Student: What is the target, and where does the binder sit?

Tutor: It is a 3'-5' exoribonuclease from Burkholderiaceae, possibly just one domain of it. The binder is a 93-residue minibinder.

Target sequence: MRFFVDTEFTDFIDCDLISVAVVAEDGREFYGERSDFDRAACSEFVRAAVLPQLGQPPGRSFTRDALRIALLAWLEQFAGTPYRALCFDYAGDWELLLDLVHELPPGWQALQVNAQIDPTRIEDYYRTHGGRHHALNDARANCYAMKG

Starting binder: MERLTPEELVRLFAEDSPYYRPLKTAFPIYVELYAKYYPDEPKTEEELLEELKAFMEENAEAVLRLYRRLESGEISEEEFARKLARAPFRRRR

Predicted starting complex, target first:
Amino acid sequence: MRFFVDTEFTDFIDCDLISVAVVAEDGREFYGERSDFDRAACSEFVRAAVLPQLGQPPGRSFTRDALRIALLAWLEQFAGTPYRALCFDYAGDWELLLDLVHELPPGWQALQVNAQIDPTRIEDYYRTHGGRHHALNDARANCYAMKG
Amino acid sequence: MERLTPEELVRLFAEDSPYYRPLKTAFPIYVELYAKYYPDEPKTEEELLEELKAFMEENAEAVLRLYRRLESGEISEEEFARKLARAPFRRRR
């Protein structure tokens, strides 16, 4: 089973995690956002495009440690699944996920899928659903646009 | 958001620049990351160095903001180097 990861972060050079999403091929989803990132460290783009979309869905704001615990608990529900691949289109999303969880549970693999994402389907997804620059919608878009 | 002066841009790439040592520390990390993420698209160290320099030039304002944190002691040289080396693999925001 493939799981599509996406993140939002404060700045692409002086980078800290704002939110993370994981969307499984079977439709199960994780979303969480940090309550404790430095808003002053956000780029102008992030302040304009990312921060206004936080709080949706409600009730998914966590400290860094609570977010790590919640994400690891969500991943563990798939422990009975024989193939578990965390898919990312940008290596930066993978590195931010690892920075958050420190170490993945046994049996999880990493897979870079940027070459397998259909750009036409990505545009179709956002035209229909909006919500570009929200980690959950971006992960959903990658799942929708994945070839095969 | 400040635009960089011509003097600040020149300072990033000179060997006698205060930025040269952090760049020298970042480059081996960048090479290692590139090989990890693009094993089927090999590049020479010369190509990768020119790419990292071009990235720094294109994003010089943000690189200088990060460098000021190193200068003030907010971050270590190792932390500066890791942040710089990892940035080319992220979405631009």
């Amino acid at each position: 089973m493939r799981f599509f990861v996406d993140t939002e972060f404060t700045d692409f050079i002086d980078c800290d995690l704002i939110s993370v999403a994981v969307v499984a091929e079977d439709g199960r989803e994780f979303y969480g956002e940090r309550s404790d990132f430095d808003r002053a460290a956000c780029s102008e783009f992030v302040r304009a495009a990312v921060l206004p979309q936080l709080g949706q869905p409600p009730g998914r704001s966590f400290t860094r440690d609570a977010l790590r615990i919640a994400l690891l608990a969500w991943l563990e529900q798939f422990a009975g699944t024989p193939y578990r691949a965390l898919c990312f289109d940008y290596a930066g999303d993978w590195e931010l996920l690892l920075d958050l969880v420190h170490e993945l549970p046994p049996g999880w693999q990493a897979l870079q899928v940027n070459a397998q994402i259909d750009p036409t389907r990505i545009e179709d997804y956002y035209r229909t659903h909006g919500g570009r620059h929200h980690a959950l919608n971006d992960a959903r878009a990658n799942c929708y646009a994945m070839k095969g | 958001m400040e635009r960089l002066t011509p003097e600040e841009l020149v300072r990033l790439f000179a060997e006698d620049s205060p930025y040269y040592r952090p760049l020298k520390t970042a480059f081996p990390i960048y090479v290692e990351l590139y090989a990890k993420y693009y094993p089927d698209e090999p590049k020479t160290e010369e190509e990768l160095l020119e790419e990292l320099k071009a990235f720094m030039e294109e994003n010089a304002e943000a690189v200088l903001r990060l460098y000021r944190r190193l200068e003030s002691g907010e971050i270590s040289e190792e932390e500066f180097a890791r942040k710089l080396a990892r940035a080319p693999f992220r979405r631009r925001r």

The site includes a target loop carrying Phe12, Ile13, Asp14 and Cys15, a strand with Asp6, Glu8 and Phe9, and the stretch from Tyr90 to Asp99, which is mostly helical. The binder meets it mainly through its third and fourth helices and its C-terminal tail. All the structures and binding changes we discuss are a model's predictions, not experimental observations.

Student: What does Phe89Tyr do in the binder's fourth helix?

Tutor: Predicted affinity decreases. Phe89 makes a backbone-to-backbone hydrogen bond with target Gly92, whereas the variant has no reliable placement. Tyrosine could offer the same backbone bond, so the contacts leave the loss unexplained. The starting design remains the current lead.

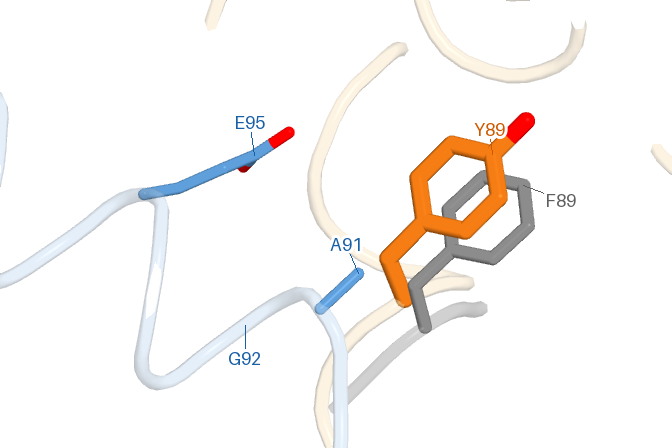
Phe89Tyr near target Ala91, Gly92 and Glu95, with the old side chain gray, the new one orange and target residues blue. Only one of the repeated predictions is pictured each time, with dashes for its possible hydrogen bonds; a bond that most other predictions lack is treated as absent in the text.

Student: And Lys83Val, in the same helix?

Tutor: It is predicted to impair binding. Lys83 lies against target Asp14, forms a salt bridge with it and hydrogen-bonds to the backbone of Cys15. Valine's side chain can make neither polar interaction, which may be why the variant's position is uncertain. Lysine stays.

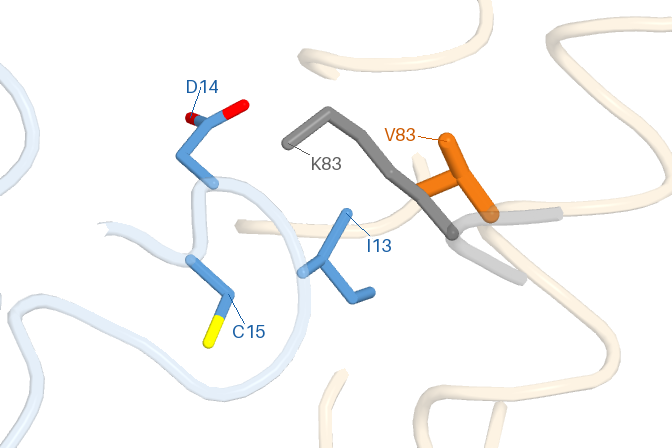
Lys83Val beside target Ile13, Asp14 and Cys15.

Student: How does Ala62Trp fare in the third helix?

Tutor: The modelled interface deteriorates sharply. Ala62 touches target Ile13 with just a methyl group, and no dependable binding arrangement emerges with tryptophan. The helix probably sits too close to the target loop to admit so large a ring, and alanine is retained.

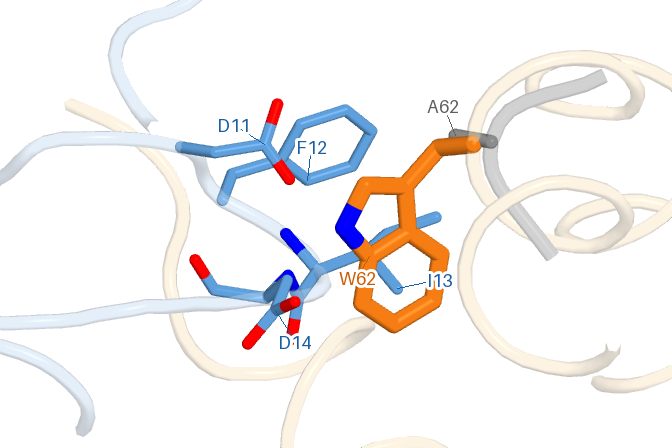
Ala62Trp overlaid on the earlier design's pose, near target Asp11, Phe12, Ile13 and Asp14.

Student: What about Arg92Pro in the tail?

Tutor: Predicted affinity increases, and this variant becomes the current lead. Arg92 rests against target Phe12, while the proline rests against Tyr90. Its neighbour, binder Arg91, loses a salt bridge to target Asp138. Proline restricts the backbone and often packs well against aromatic rings, so it may steady the tail enough to outweigh that loss.

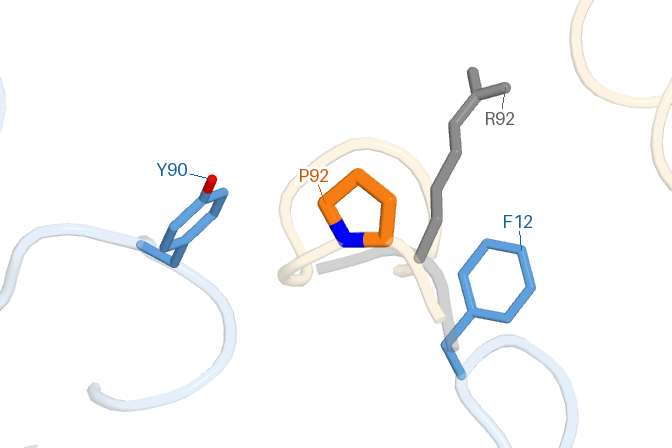
Arg92Pro with target Phe12 and Tyr90.

Student: What happens with Arg69Leu in the third helix?

Tutor: It is predicted to be strongly deleterious. Arg69 both packs against target Asp14 and pairs with its charge. With leucine, the model cannot place the binder convincingly. A hydrocarbon side chain is presumably a poor replacement for the positive partner of that carboxylate, so the current lead keeps arginine.

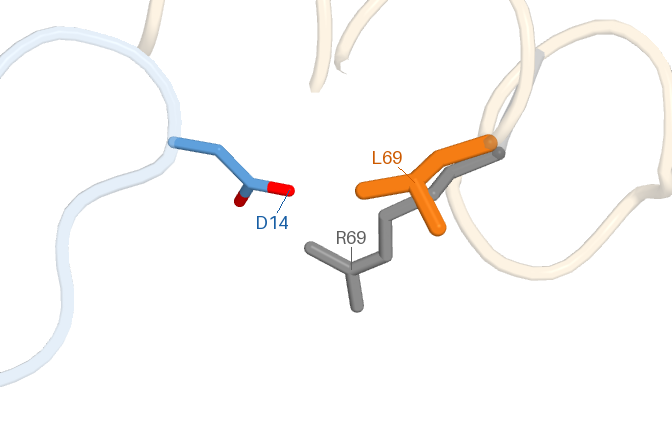
Arg69Leu superimposed on the earlier design's pose, beside target Asp14.

Student: How does Lys83Leu compare with the current lead?

Tutor: Predicted affinity decreases steeply, and the substitution is dropped. The variant's binding geometry is unresolved. Leucine reaches further than valine, but it equally lacks the amino group that lysine offers to target Asp14 and the Cys15 backbone. Together, the two variants suggest that nonpolar bulk cannot stand in for that group.

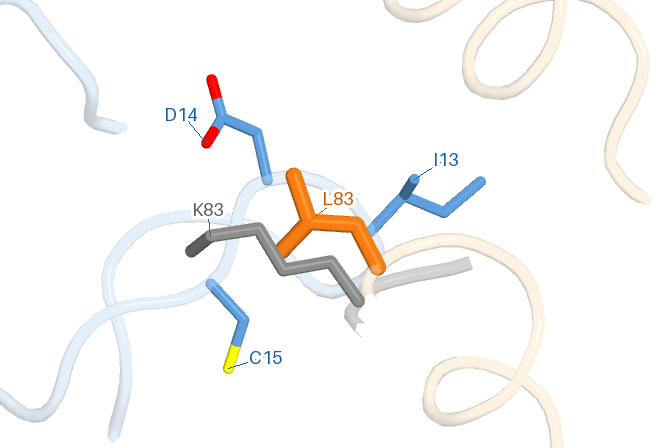
Lys83Leu next to target Ile13, Asp14 and Cys15.

Student: And Asn59Tyr, in the third helix?

Tutor: This is predicted to impair binding severely. Asn59 nestles against target Phe12 and Ile13, and the tyrosine variant finds no trustworthy fit. An aromatic ring might seem a natural match for those hydrophobic residues, but it may be too large for the space. Asparagine remains.

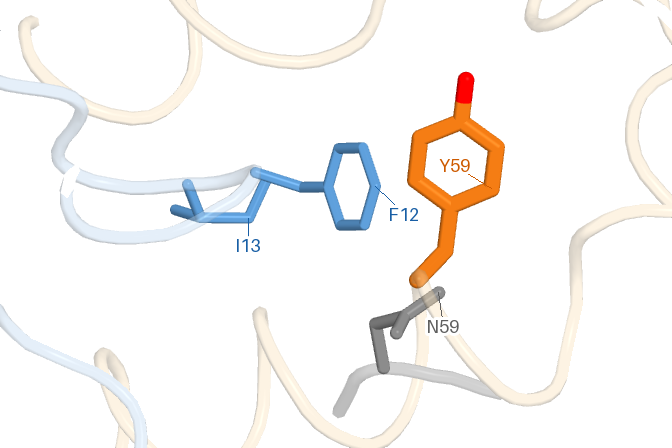
Asn59Tyr facing target Phe12 and Ile13.

Student: What is the effect of Leu66Phe, further along that helix?

Tutor: The modelled interface improves, so Phe66 joins Pro92 in the current lead. Leucine and phenylalanine both contact target Ile13 and Asp14, and no new partner accounts for the gain. The broader ring may simply cover the same surface more fully. Room for bulk seems to vary from one turn of this helix to the next.

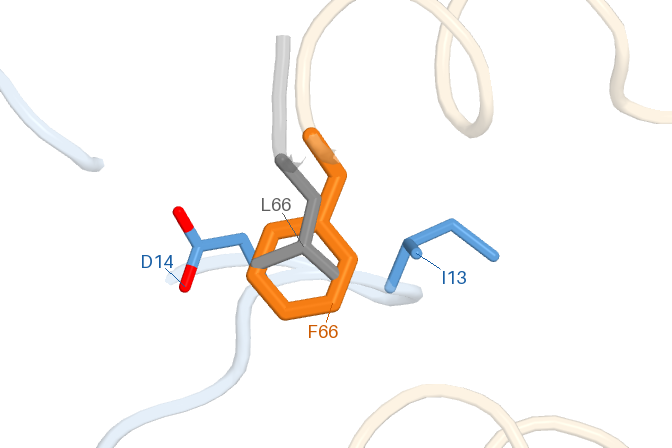
Leu66Phe against target Ile13 and Asp14.

Student: What does Arg69Asp do?

Tutor: Predicted affinity decreases greatly, and arginine again stays. The substitution puts a negative charge where the salt bridge to target Asp14 was, and the model settles on no clear complex. Repulsion may contribute, but uncharged leucine also fares badly, so the likely common cause is the loss of arginine's long, positive side chain.

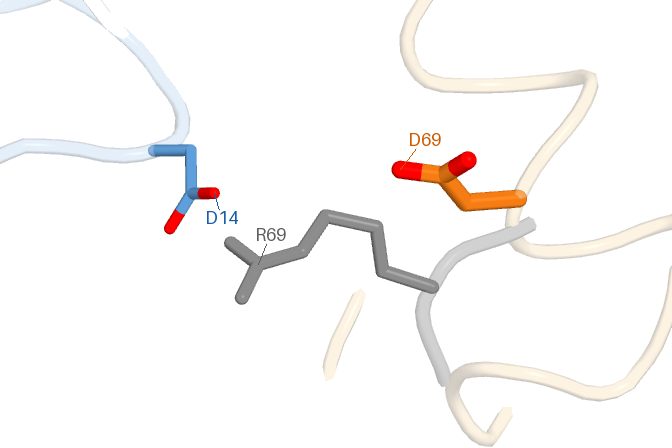
Arg69Asp near target Asp14.

Student: How about Arg90Phe, at the start of the tail?

Tutor: It is predicted to be beneficial, and the current lead takes it on alongside Phe66 and Pro92. Arg90 packs against target Phe9, Phe12 and Cys15 and hydrogen-bonds to the Phe12 backbone. Phenylalanine gives up that bond, keeps the packing and also reaches Gly92 and Leu96. Elsewhere, binder Lys83 loses its salt bridge to target Asp14. The surroundings of position 90 are largely nonpolar, so an aromatic ring plausibly suits them better than a charged group, even at the cost of those polar contacts.

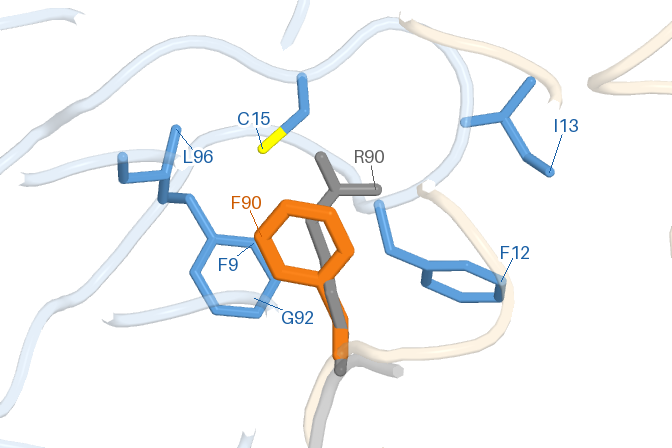
Arg90Phe among target Phe9, Phe12, Ile13, Cys15, Gly92 and Leu96.

Student: And Phe89Ile, next door?

Tutor: The modelled interface deteriorates markedly, so Phe89 is kept. In the current lead it touches target Ala91 and makes its backbone hydrogen bond with Gly92. Isoleucine keeps only the Ala91 contact.

Nearby binder residues shift too. Arg86 trades packing against target Glu95 for a salt bridge with it, and Phe90 gains contact with Glu95 and a backbone hydrogen bond to target Tyr90. Binder Arg91, however, loses its Asp6 salt bridge and its Tyr90 packing. Since tyrosine is also unfavorable, phenylalanine's particular shape and nonpolar ring may help position the backbone leading into the tail.

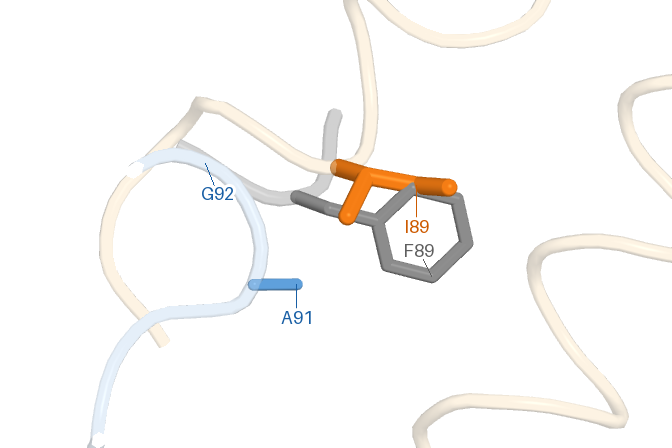
Phe89Ile by target Ala91 and Gly92.

Student: What comes of Thr44Ser, in a binder loop?

Tutor: It is predicted to be neutral. Neither threonine nor serine makes a lasting contact with the target, and the substitution removes only a methyl group while preserving the hydroxyl. The current lead is unchanged.

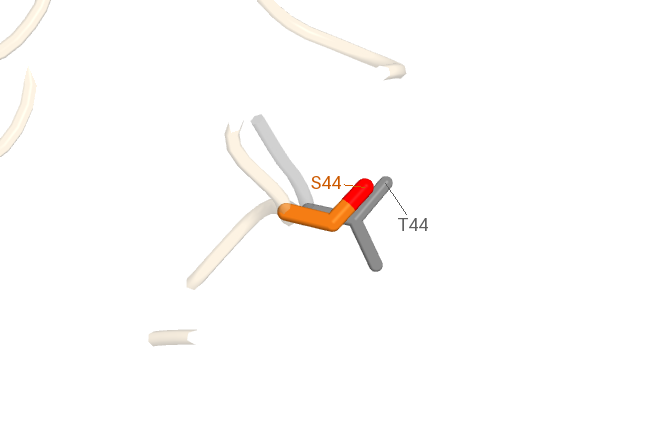
Thr44Ser, with no target residue close enough to be drawn.

Student: What does Lys83Val do when made in the current lead?

Tutor: It is predicted to impair binding greatly. Here Lys83 no longer has its salt bridge, but still hydrogen-bonds to the backbone of target Cys15. Valine replaces that with packing against Ile13 and Asp14, while binder Asn59 loses contact with Ile13 and binder Arg69 stops packing against Asp14. Lysine is retained. Every substitution at this position removes the side chain's ability to bond to Cys15, which suggests that this bond helps seat the binder on the loop.

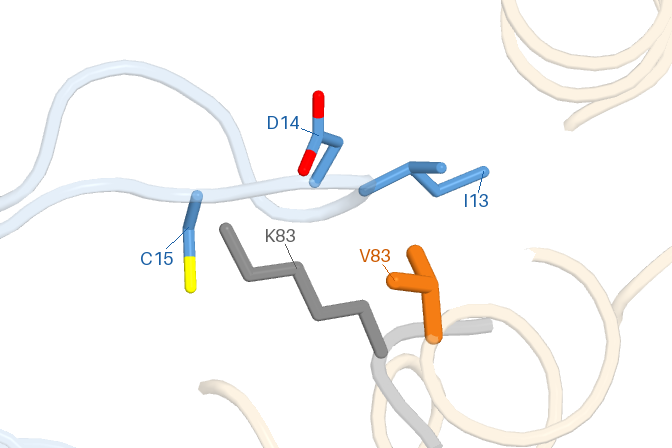
Lys83Val alongside target Ile13, Asp14 and Cys15.

Student: And Asn59Pro?

Tutor: Predicted affinity decreases drastically, and the variant is set aside. Asparagine's packing against target Phe12 and Ile13 gives way to an ill-defined complex. Proline lacks the backbone amide hydrogen that a helix uses, and may distort this one. Taken with tyrosine, it suggests that the position needs a modest side chain on an undisturbed backbone.

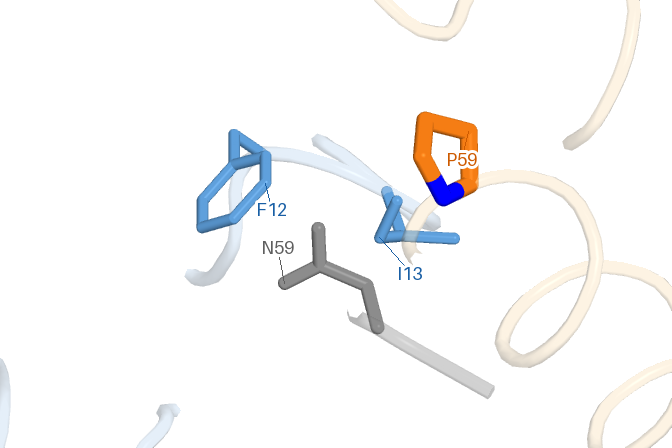
Asn59Pro laid onto the earlier design's pose, near target Phe12 and Ile13.

Student: What follows from Arg91Glu in the tail?

Tutor: It is predicted to be deleterious, so arginine stays. In the current lead, Arg91 forms salt bridges with target Asp6, Glu8 and Asp93, hydrogen-bonds to the Thr7 backbone and lies against Tyr90. Glutamate loses all of these and touches Phe12 instead. The acidic cluster probably repels it.

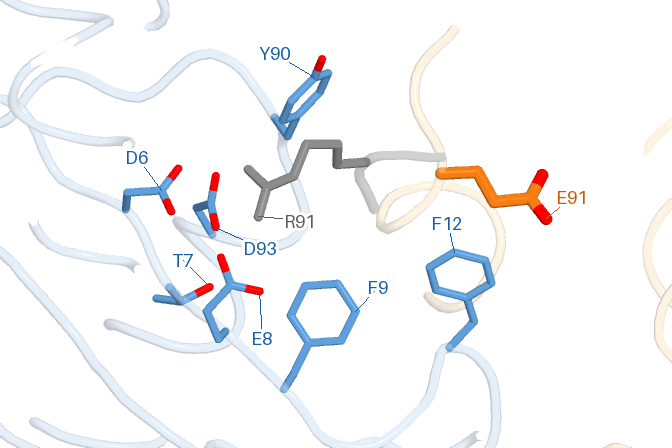
Arg91Glu with target Asp6, Thr7, Glu8, Phe9, Phe12, Tyr90 and Asp93.

Student: Which design is best overall?

Tutor: The one carrying Leu66Phe/Arg90Phe/Arg92Pro. It is predicted to bind far better than the starting design, and its interface is modelled with confidence.

Final binder: MERLTPEELVRLFAEDSPYYRPLKTAFPIYVELYAKYYPDEPKTEEELLEELKAFMEENAEAVLRFYRRLESGEISEEEFARKLARAPFFRPR

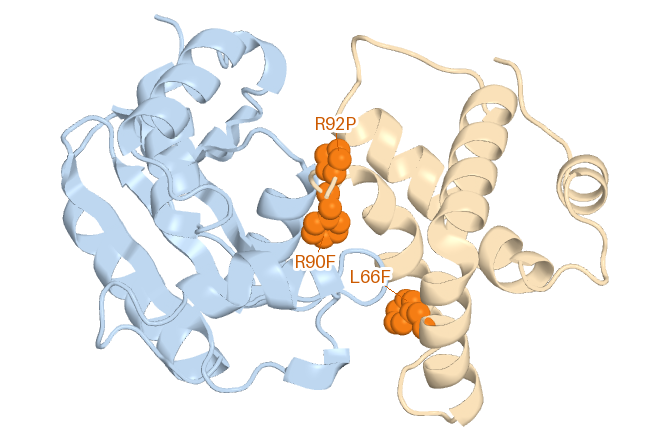
The whole final complex, with the target pale blue, the binder pale orange and side chains that differ from the start as orange spheres.

Student: So what does this target want from a binder?

Tutor: The predictions favor close packing around target Phe12 and Ile13, with compact binder residues at 59 and 62 and phenylalanine at 66. They favor phenylalanine at 90 for the nonpolar patch around target Phe9 and Leu96, phenylalanine at 89 by target Ala91 and Gly92, and proline at 92 against target Tyr90.

Around that packing, they favor long, positive binder side chains: Arg69 for target Asp14, Lys83 for the Cys15 backbone and Arg91 for the acidic cluster. Binder Lys36, Arg82, Arg86 and Arg93 also pair with target acids, and Tyr37 and Phe55 add packing, though no variant tests them.

The substitutions to avoid, by these predictions, are large rings at 59 or 62, proline at 59, tyrosine or isoleucine at 89, aliphatic replacements at 69 or 83, and negative charge at 69 or 91.